# Redesigning a small helical binder, one step at a time

The target is inositol monophosphatase from *Bartonella washoeensis*, and the sequence shown may be only one domain of it. The binder is an 81-residue miniprotein. Every structure and every binding verdict here is computed, and no laboratory affinity measurement backs any of them.

Target sequence: MIENNKKKQYLHLVFGGELKNLNSNQFRNPDDLDVVGIFADYQSAHEAWQAKAQSSVDNALQRYYIVDLHQFLDPETGDAE

Starting binder: SKKSKLSGKEAVEELLGLLAGALKKGASADELVQVLKDNKDIFHEMSVEDKAILIKSFLEVVKENGRDFDVFEFIDEVKKI

The two are predicted to dock like this:
């Protein structure tokens, strides 16, 4: 499936976990870090992020993030599709 | 392979080994970013897909080691290399 893997897409990492507190950017338990996956476009990453965020709505400390790995183009725009 | 050229898989394995070794010795997120900066000729030649694999694989190593380090700072700084 080589031709399907080489679309030159913008890759996004989705991960999350429980923060130590609402003002922290450190995870309470690194062992419980949820490495959701790497996605071939922003839409797929956003759908995965949204599902995780919705499943954790009852815990304000459980947070999920999309990391834009296409920093090689423009990491500050944040308008990847 | 050649003495100075690494395949994508070899580059991931080389850099992951360096990062994992440093992490197990207590390296901070800044020191781990510096490992990549010291090897940026390898890192910059990697495809986006291989860079994403490296980052994901390293986060799995962090999780396995239960090390409390600033994952957000690490990822944020790696995007800037």
């Amino acid at each position: 499936m080589i031709e399907n893997n080489k679309k030159k897409q913008y890759l996004h990492l989705v991960f999350g976990g429980e923060l130590k507190n609402l003002n922290s950017n450190q995870f309470r338990n690194p062992d419980d870090l949820d490495v959701v996956g790497i996605f071939a476009d922003y839409q797929s990453a956003h759908e995965a992020w949204q599902a995780k965020a919705q499943s954790s709505v009852d815990n304000a400390l459980q947070r999920y993030y999309i990391v834009d790995l296409h920093q090689f183009l423009d990491p500050e725009t944040g308008d990847a599709e | 392979s050649k003495k100075s050229k690494l395949s994508g898989k070899e580059a991931v394995e080389e850099l992951l080994g360096l990062l994992a070794g440093a992490l197990k010795k207590g390296a901070s997120a800044d020191e781990l970013v510096q490992v990549l900066k010291d090897n940026k000729d390898i890192f910059h030649e990697m495809s986006v897909e291989d860079k994403a694999i490296l980052i994901k694989s390293f986060l799995e190593v962090v999780k396995e080691n239960g090390r409390d380090f600033d994952v957000f700072e690490f990822i944020d700084e790696v995007k800037k290399i």

## 1. E49->K + I75->Y

Both changes fall on binder residues that touch the target. E49, in helix 3, rests against the target's L11, and I75, in helix 4, sits against F15 and V67. Does E49->K + I75->Y give this binder better predicted affinity than the parent sequence has?

No, the predicted affinity is poorer, so the parent sequence stays as it is. The model finds no bound arrangement it trusts, so the new contacts can't be read. One plausible reason is that tyrosine brings extra bulk and a polar hydroxyl to a spot where a greasy isoleucine met greasy neighbors. The charge reversal at 49 could matter too, and this pair can't separate them.

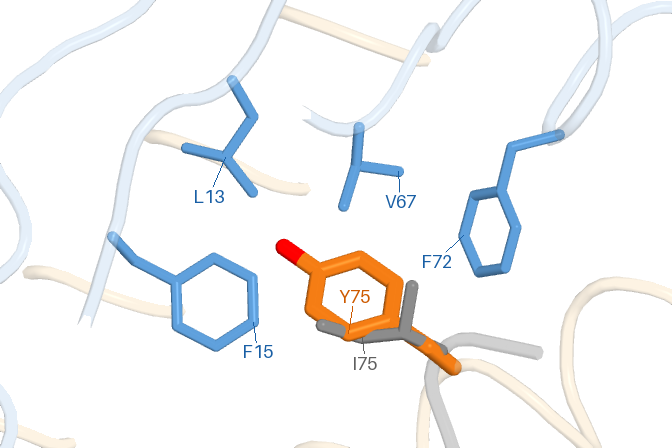
Close-up of I75->Y, with the old side chain in gray, the new one in orange and the target's L13, F15, V67 and F72 in blue. These views use one predicted model apiece and draw its polar contacts as dashes; only those that persist from model to model count as bonds in the text.

## 2. E49->M + V78->A

Position 49 changes again, this time to an uncharged, flexible side chain. V78, in helix 4, has no lasting contact with the target and is trimmed to alanine. Does the E49->M + V78->A variant bind the target more tightly than the parent sequence does?

No, it is predicted to bind less tightly, and neither change is kept. The pose is again too uncertain to interpret. Methionine should be at home beside the target's L11, so the contacts offer no clear explanation, and the pair doesn't show which change does the harm.

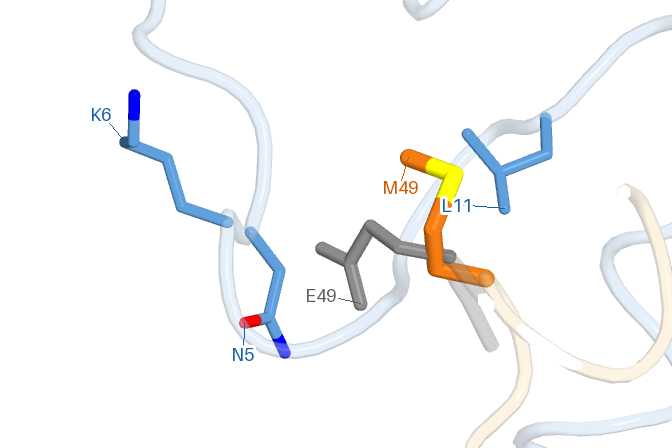
Close-up of E49->M near the target's N5, K6 and L11.

## 3. K79->Y + K80->Y

These neighboring lysines lie near the end of helix 4, and neither holds a steady contact with the target. Both become tyrosine, which swaps two positive charges for two aromatic rings. Is the K79->Y + K80->Y variant likely to gain or lose affinity for the target?

It is predicted to lose affinity, and the parent sequence carries on unchanged. The model can't place the variant with confidence. Since the lysines weren't making steady contacts to begin with, the interface doesn't explain the loss.

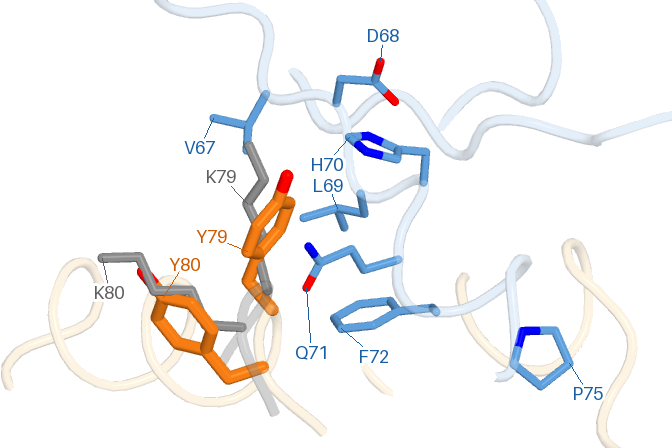
Close-up of K79->Y and K80->Y, with the target's V67, D68, L69, H70, Q71, F72 and P75.

## 4. K51->Q + V78->E

K51 is in helix 3 and V78 in helix 4, and neither has a steady target contact in the parent sequence. Glutamine removes a positive charge at 51, while glutamate adds a negative one at 78. How does K51->Q + V78->E affect this binder compared with the parent sequence?

It probably underperforms the parent, according to the model, so both changes are dropped. No reliable pose emerges. Both substitutions make the binder more negative overall, but the contacts don't tell us whether that is the cause.

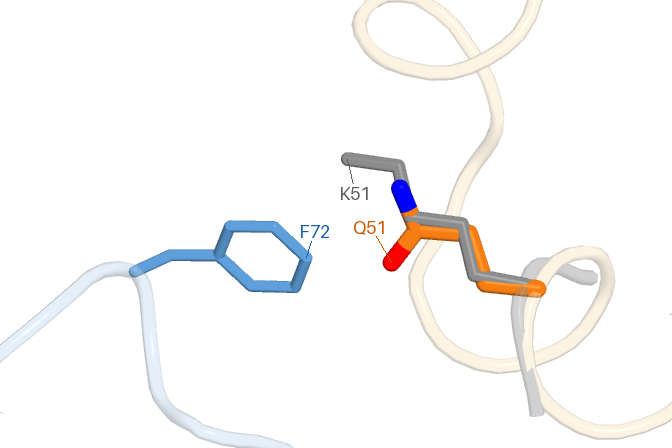
Close-up of K51->Q beside the target's F72, with the variant laid onto the earlier design's pose.

## 5. V48->Y + F69->I

V48, in helix 3, only grazes the target's L11. F69, in the loop before helix 4, has no steady contact. The first becomes a large aromatic residue that can also hydrogen-bond, and the second a smaller aliphatic one. In terms of binding, is the V48->Y + F69->I variant an improvement or a regression?

It is a predicted improvement, and a large one. Both changes are carried forward into a new parent sequence. Y48 now packs against the target's L11, L69, F72 and L73, and its side chain hydrogen-bonds to the backbone of L11 and L69. Elsewhere, the binder's V78 now packs on the target's F72, and K79 hydrogen-bonds to the backbone of the target's D68. I69 still has no steady contact. Tyrosine's mix of ring and hydroxyl plausibly suits this greasy patch with exposed backbone, though F69->I came along and its share is unknown.

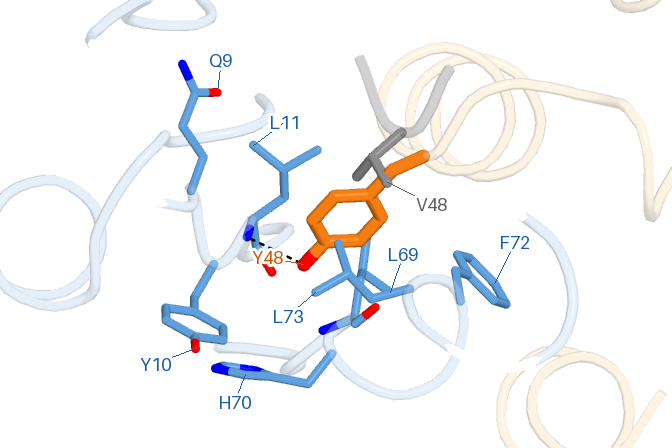
Close-up of V48->Y among the target's Q9, Y10, L11, L69, H70, F72 and L73.

## 6. F72->Y + K79->M

The binder's own F72, in helix 4, packs against the target's F15, F27 and Y65. K79 now touches the target's Q71 and F72 and hydrogen-bonds to the backbone of D68. Does F72->Y + K79->M give better predicted affinity than the parent sequence has?

No, the predicted affinity is much poorer, and the parent sequence stands. Y72 keeps Y65 and picks up V67, but loses F15 and F27. M79 gains L69 and keeps Q71 and F72, but gives up the hydrogen bond. A polar hydroxyl may sit badly in the aromatic pocket, and the lost hydrogen bond may also count.

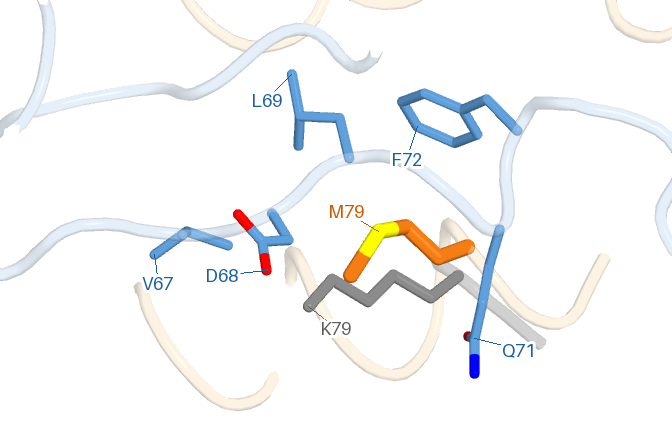
Close-up of K79->M with the target's V67, D68, L69, Q71 and F72.

## 7. E45->D + K63->E

E45, in helix 2, has no steady contact. K63, in helix 3, is busier: it packs on the target's D31 and L33 and hydrogen-bonds to the backbone of L33. Does the E45->D + K63->E variant bind more tightly than the parent sequence does?

No, it is predicted to bind far less tightly, and nothing is carried forward. The pose isn't dependable. The likeliest inference is charge: glutamate would put a negative group near the target's negative D31, where lysine offered a positive one.

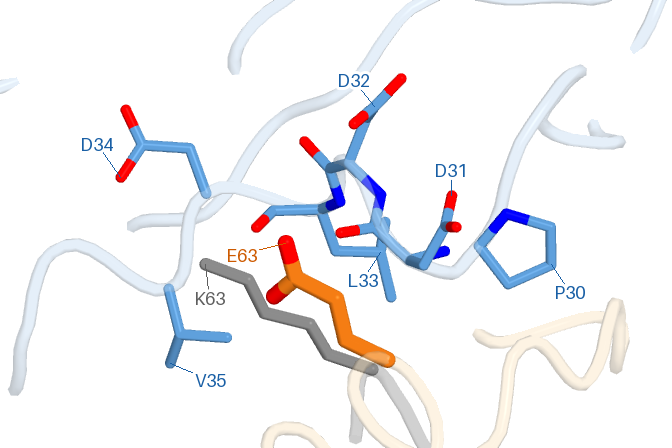
Close-up of K63->E near the target's P30, D31, D32, L33, D34 and V35, with the variant laid onto the earlier design's pose.

## 8. F43->Y + E45->K

Both positions are in helix 2. F43 brushes lightly against the target's F72, and E45 has no steady contact. Is the F43->Y + E45->K variant likely to gain or lose affinity?

Probably neither; the predicted affinity roughly holds. With no gain to bank, the parent sequence is retained. Y43 touches the target's F72 as lightly as before, and K45 still has no steady contact. E49 loses its packing on L11, apparently at little cost. Changes at the rim of an interface, where little is touched, often matter little.

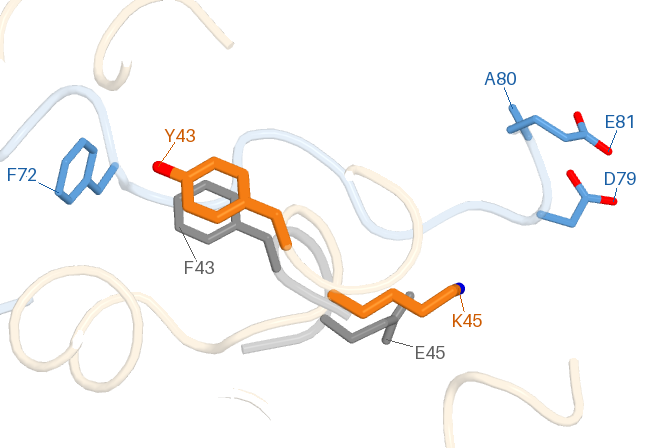
Close-up of F43->Y and E45->K near the target's F72, D79, A80 and E81.

## 9. K63->Y + R67->A

K63 returns, still packed on the target's D31 and L33 and hydrogen-bonded to the backbone of L33. R67, in the loop after helix 3, makes only faint contact with the target's P30. How does K63->Y + R67->A affect this binder compared with the parent sequence?

It is expected to underperform badly, so the parent sequence keeps both original residues. The model has no trustworthy pose to show. Tyrosine can still hydrogen-bond but has no positive charge to offer D31, which may be what is missed. R67->A is a possible contributor.

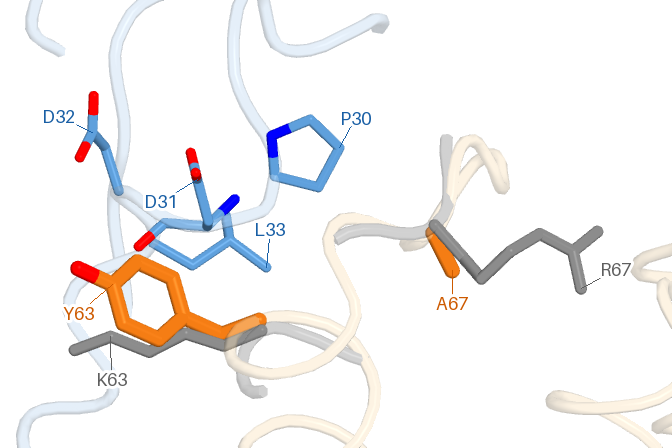
Close-up of K63->Y and R67->A near the target's P30, D31, D32 and L33, with the variant laid onto the earlier design's pose.

## 10. I55->V + R67->D

I55, in helix 3, packs on the target's F72, and valine would shorten it slightly. R67, with its faint touch on P30, flips from positive to negative. In terms of binding, is the I55->V + R67->D variant an improvement or a regression?

Neither; it is predicted to perform on par, and the parent sequence remains in place. V55 still packs on the target's F72, and D67 still just grazes P30. Valine and isoleucine are close relatives, so the greasy contact plausibly survives the trim.

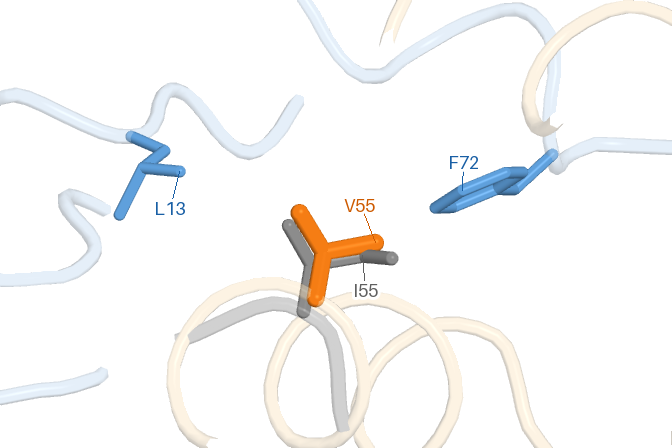
Close-up of I55->V with the target's L13 and F72.

## 11. F72->Y + D70->E

The binder's F72 is changed to tyrosine once more, from the same packing against the target's F15, F27 and Y65. Its partner this time is D70, a loop residue without steady contact, which gains one extra carbon and keeps its charge. Does F72->Y + D70->E give better predicted affinity than the parent sequence has?

No, much poorer affinity is predicted, and both changes are left behind. No confident arrangement is available. The result fits the idea that this pocket resists an added polar group, since F72->Y has now fared badly with two different partners. Neither pair isolates it, however.

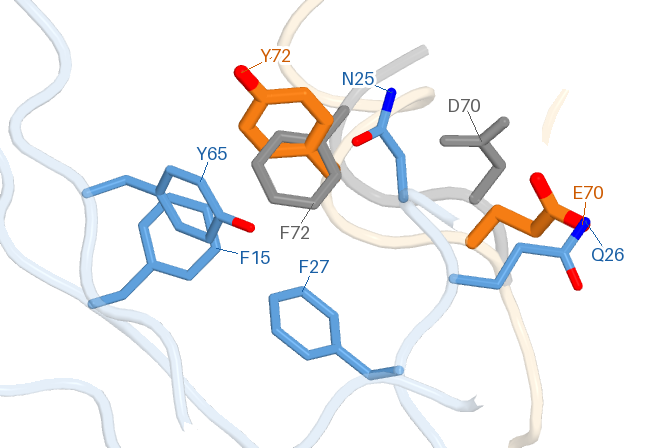
Close-up of F72->Y and D70->E with the target's F15, N25, Q26, F27 and Y65.

## 12. E60->Y + F72->N

E60, in helix 3, packs on the target's V35 and becomes tyrosine. The binder's F72 goes from a large aromatic ring to a small polar amide. Does the E60->Y + F72->N variant bind more tightly than the parent sequence does?

No, it is predicted to bind far less tightly, and the parent sequence is unchanged. The bound pose can't be trusted. Asparagine can't replace the ring's greasy surface among F15, F27 and Y65, which is a reasonable explanation, although E60->Y may add to the damage.

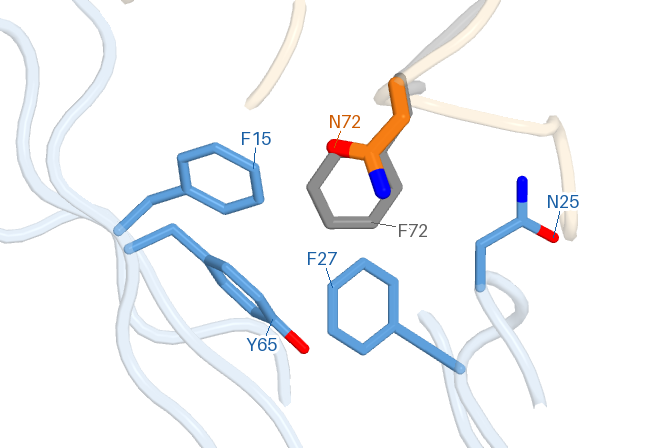
Close-up of F72->N with the target's F15, N25, F27 and Y65, with the variant laid onto the earlier design's pose.

## 13. K51->Y + L59->Y

Both residues are in helix 3. K51 now packs on the target's F72, while L59 packs on F15 and V35. Each becomes tyrosine. Is the K51->Y + L59->Y variant likely to gain or lose affinity?

It is predicted to lose a great deal, so neither tyrosine is kept. The model settles on no reliable pose. At 59, a bulkier and more polar side chain may not fit where leucine did, but the pair leaves the blame unassigned.

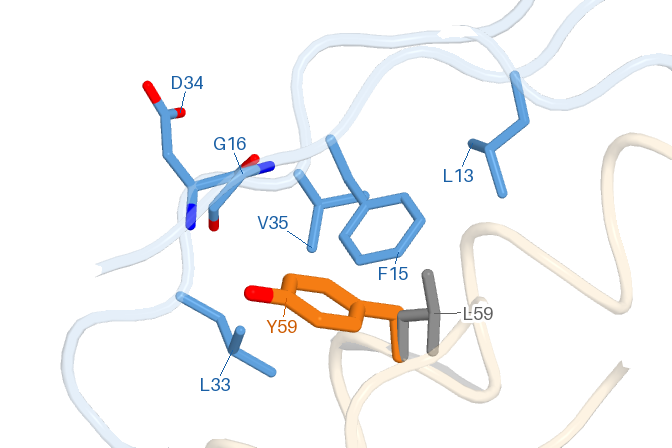
Close-up of L59->Y with the target's L13, F15, G16, L33, D34 and V35, with the variant laid onto the earlier design's pose.

## 14. E49->M + R67->I

E49 packs on the target's L11, and R67 still only skims P30. Both charged residues give way to uncharged, greasy ones. How does E49->M + R67->I affect this binder compared with the parent sequence?

It probably outperforms the parent, by a plain margin in the predictions. Both changes are carried forward, joining Y48 and I69. M49 still packs on L11, I67 still barely meets P30, and the binder's L59 adds a contact with the target's L13. Methionine is plausibly a better match than glutamate for a leucine. E49->M did poorly alongside V78->A in the starting design, so its partner or the surrounding sequence seems to matter.

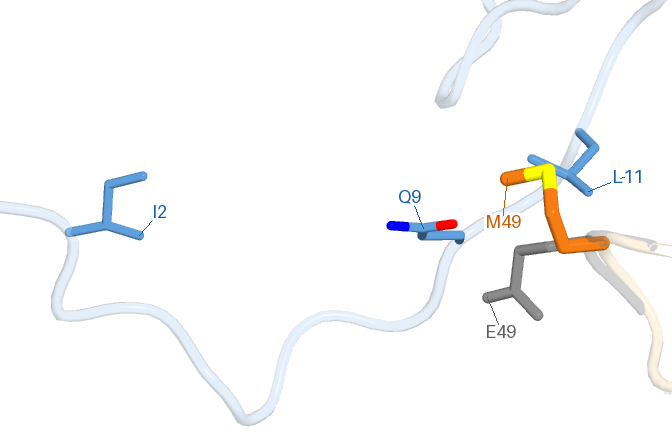
Close-up of E49->M near the target's I2, Q9 and L11.

## 15. K2->N + K51->R

K2, near the start of the chain, has no steady contact. K51 packs on the target's F72, and arginine would preserve its positive charge. In terms of binding, is the K2->N + K51->R variant an improvement or a regression?

It is a predicted regression, and the parent sequence holds. N2 remains without steady contact, and R51 loses its hold on the target's F72. Y48 also loses its packing on L11 and L69 and its hydrogen bond to the backbone of L11, while K79 gains contact with L69. The weaker prediction fits those losses, and it suggests that charge alone doesn't make arginine equivalent to lysine here.

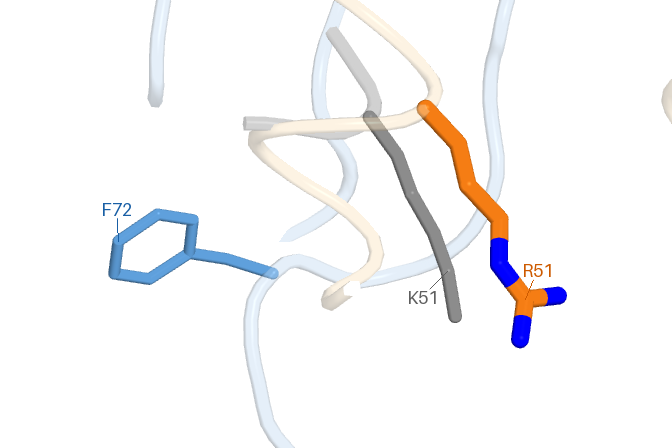
Close-up of K51->R beside the target's F72.

## 16. K56->I + K79->R

K56, in helix 3, lies across the target's L13, V35, G37 and I38. K79 packs on Q71 and F72 and hydrogen-bonds to the backbone of D68. One lysine becomes greasy, and the other becomes arginine. Does K56->I + K79->R give better predicted affinity than the parent sequence has?

No, the predicted affinity is much poorer, and both lysines stay. No confident pose exists to show what goes wrong. Isoleucine looks suited to those greasy neighbors on paper, so the contacts don't explain the result.

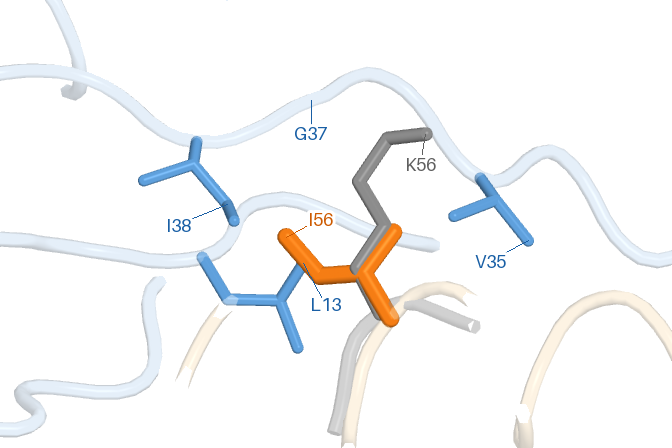
Close-up of K56->I with the target's L13, V35, G37 and I38, with the variant laid onto the earlier design's pose.

## The final design

The best design overall is the one from step 14, which carries V48->Y, F69->I, E49->M and R67->I. It is predicted to bind far better than the starting binder.

Final binder: SKKSKLSGKEAVEELLGLLAGALKKGASADELVQVLKDNKDIFHEMSYMDKAILIKSFLEVVKENGIDIDVFEFIDEVKKI

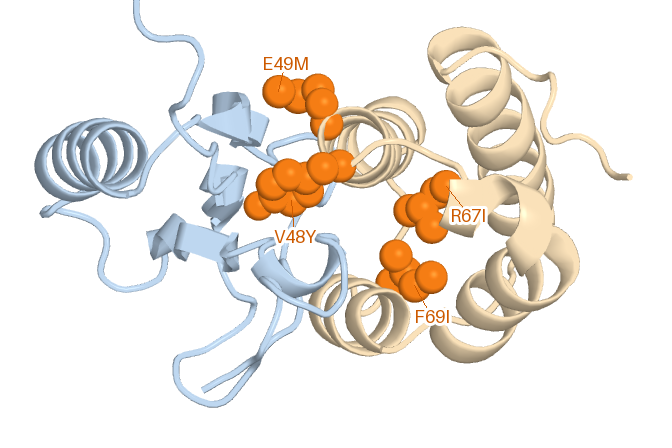
The whole final complex, with the target in pale blue, the binder in pale orange and the side chains that differ from the start as orange spheres.

## What this target wants from a binder

The predictions favor a binder that covers a greasy, partly aromatic surface and places a few polar groups precisely. Helix 3 does much of the work. Position 48 favors tyrosine, which packs on the target's L11, L69, F72 and L73 and reaches backbone too. Position 49 seems to accept methionine against L11, though its result depends on context. Positions 55 and 59 meet the target with aliphatic side chains; valine serves about as well as isoleucine at 55, while tyrosine at 59 is a risk.

In helix 4, position 72 favors phenylalanine among the target's F15, F27 and Y65. Tyrosine and asparagine there both appear in much weaker variants, always with a partner change. Position 75 likewise looks better with isoleucine than with tyrosine.

The lysines deserve respect. K63 sits by the target's D31 and bonds to the backbone of L33, and both replacements tried there, glutamate and tyrosine, come with large predicted losses. K51, K56 and K79 also look worth keeping, although every test of them was paired. The binder's D68 forms a salt bridge with the target's K20 and was never varied, so keeping it is sensible but untested.

Positions that hardly touch the target, such as 43, 45 and 67, appear more forgiving, at least for some substitutions. What the predictions advise against is polarity in the aromatic pocket, negative charge beside D31, and the assumption that a greasy residue always beats a lysine lying on a greasy surface.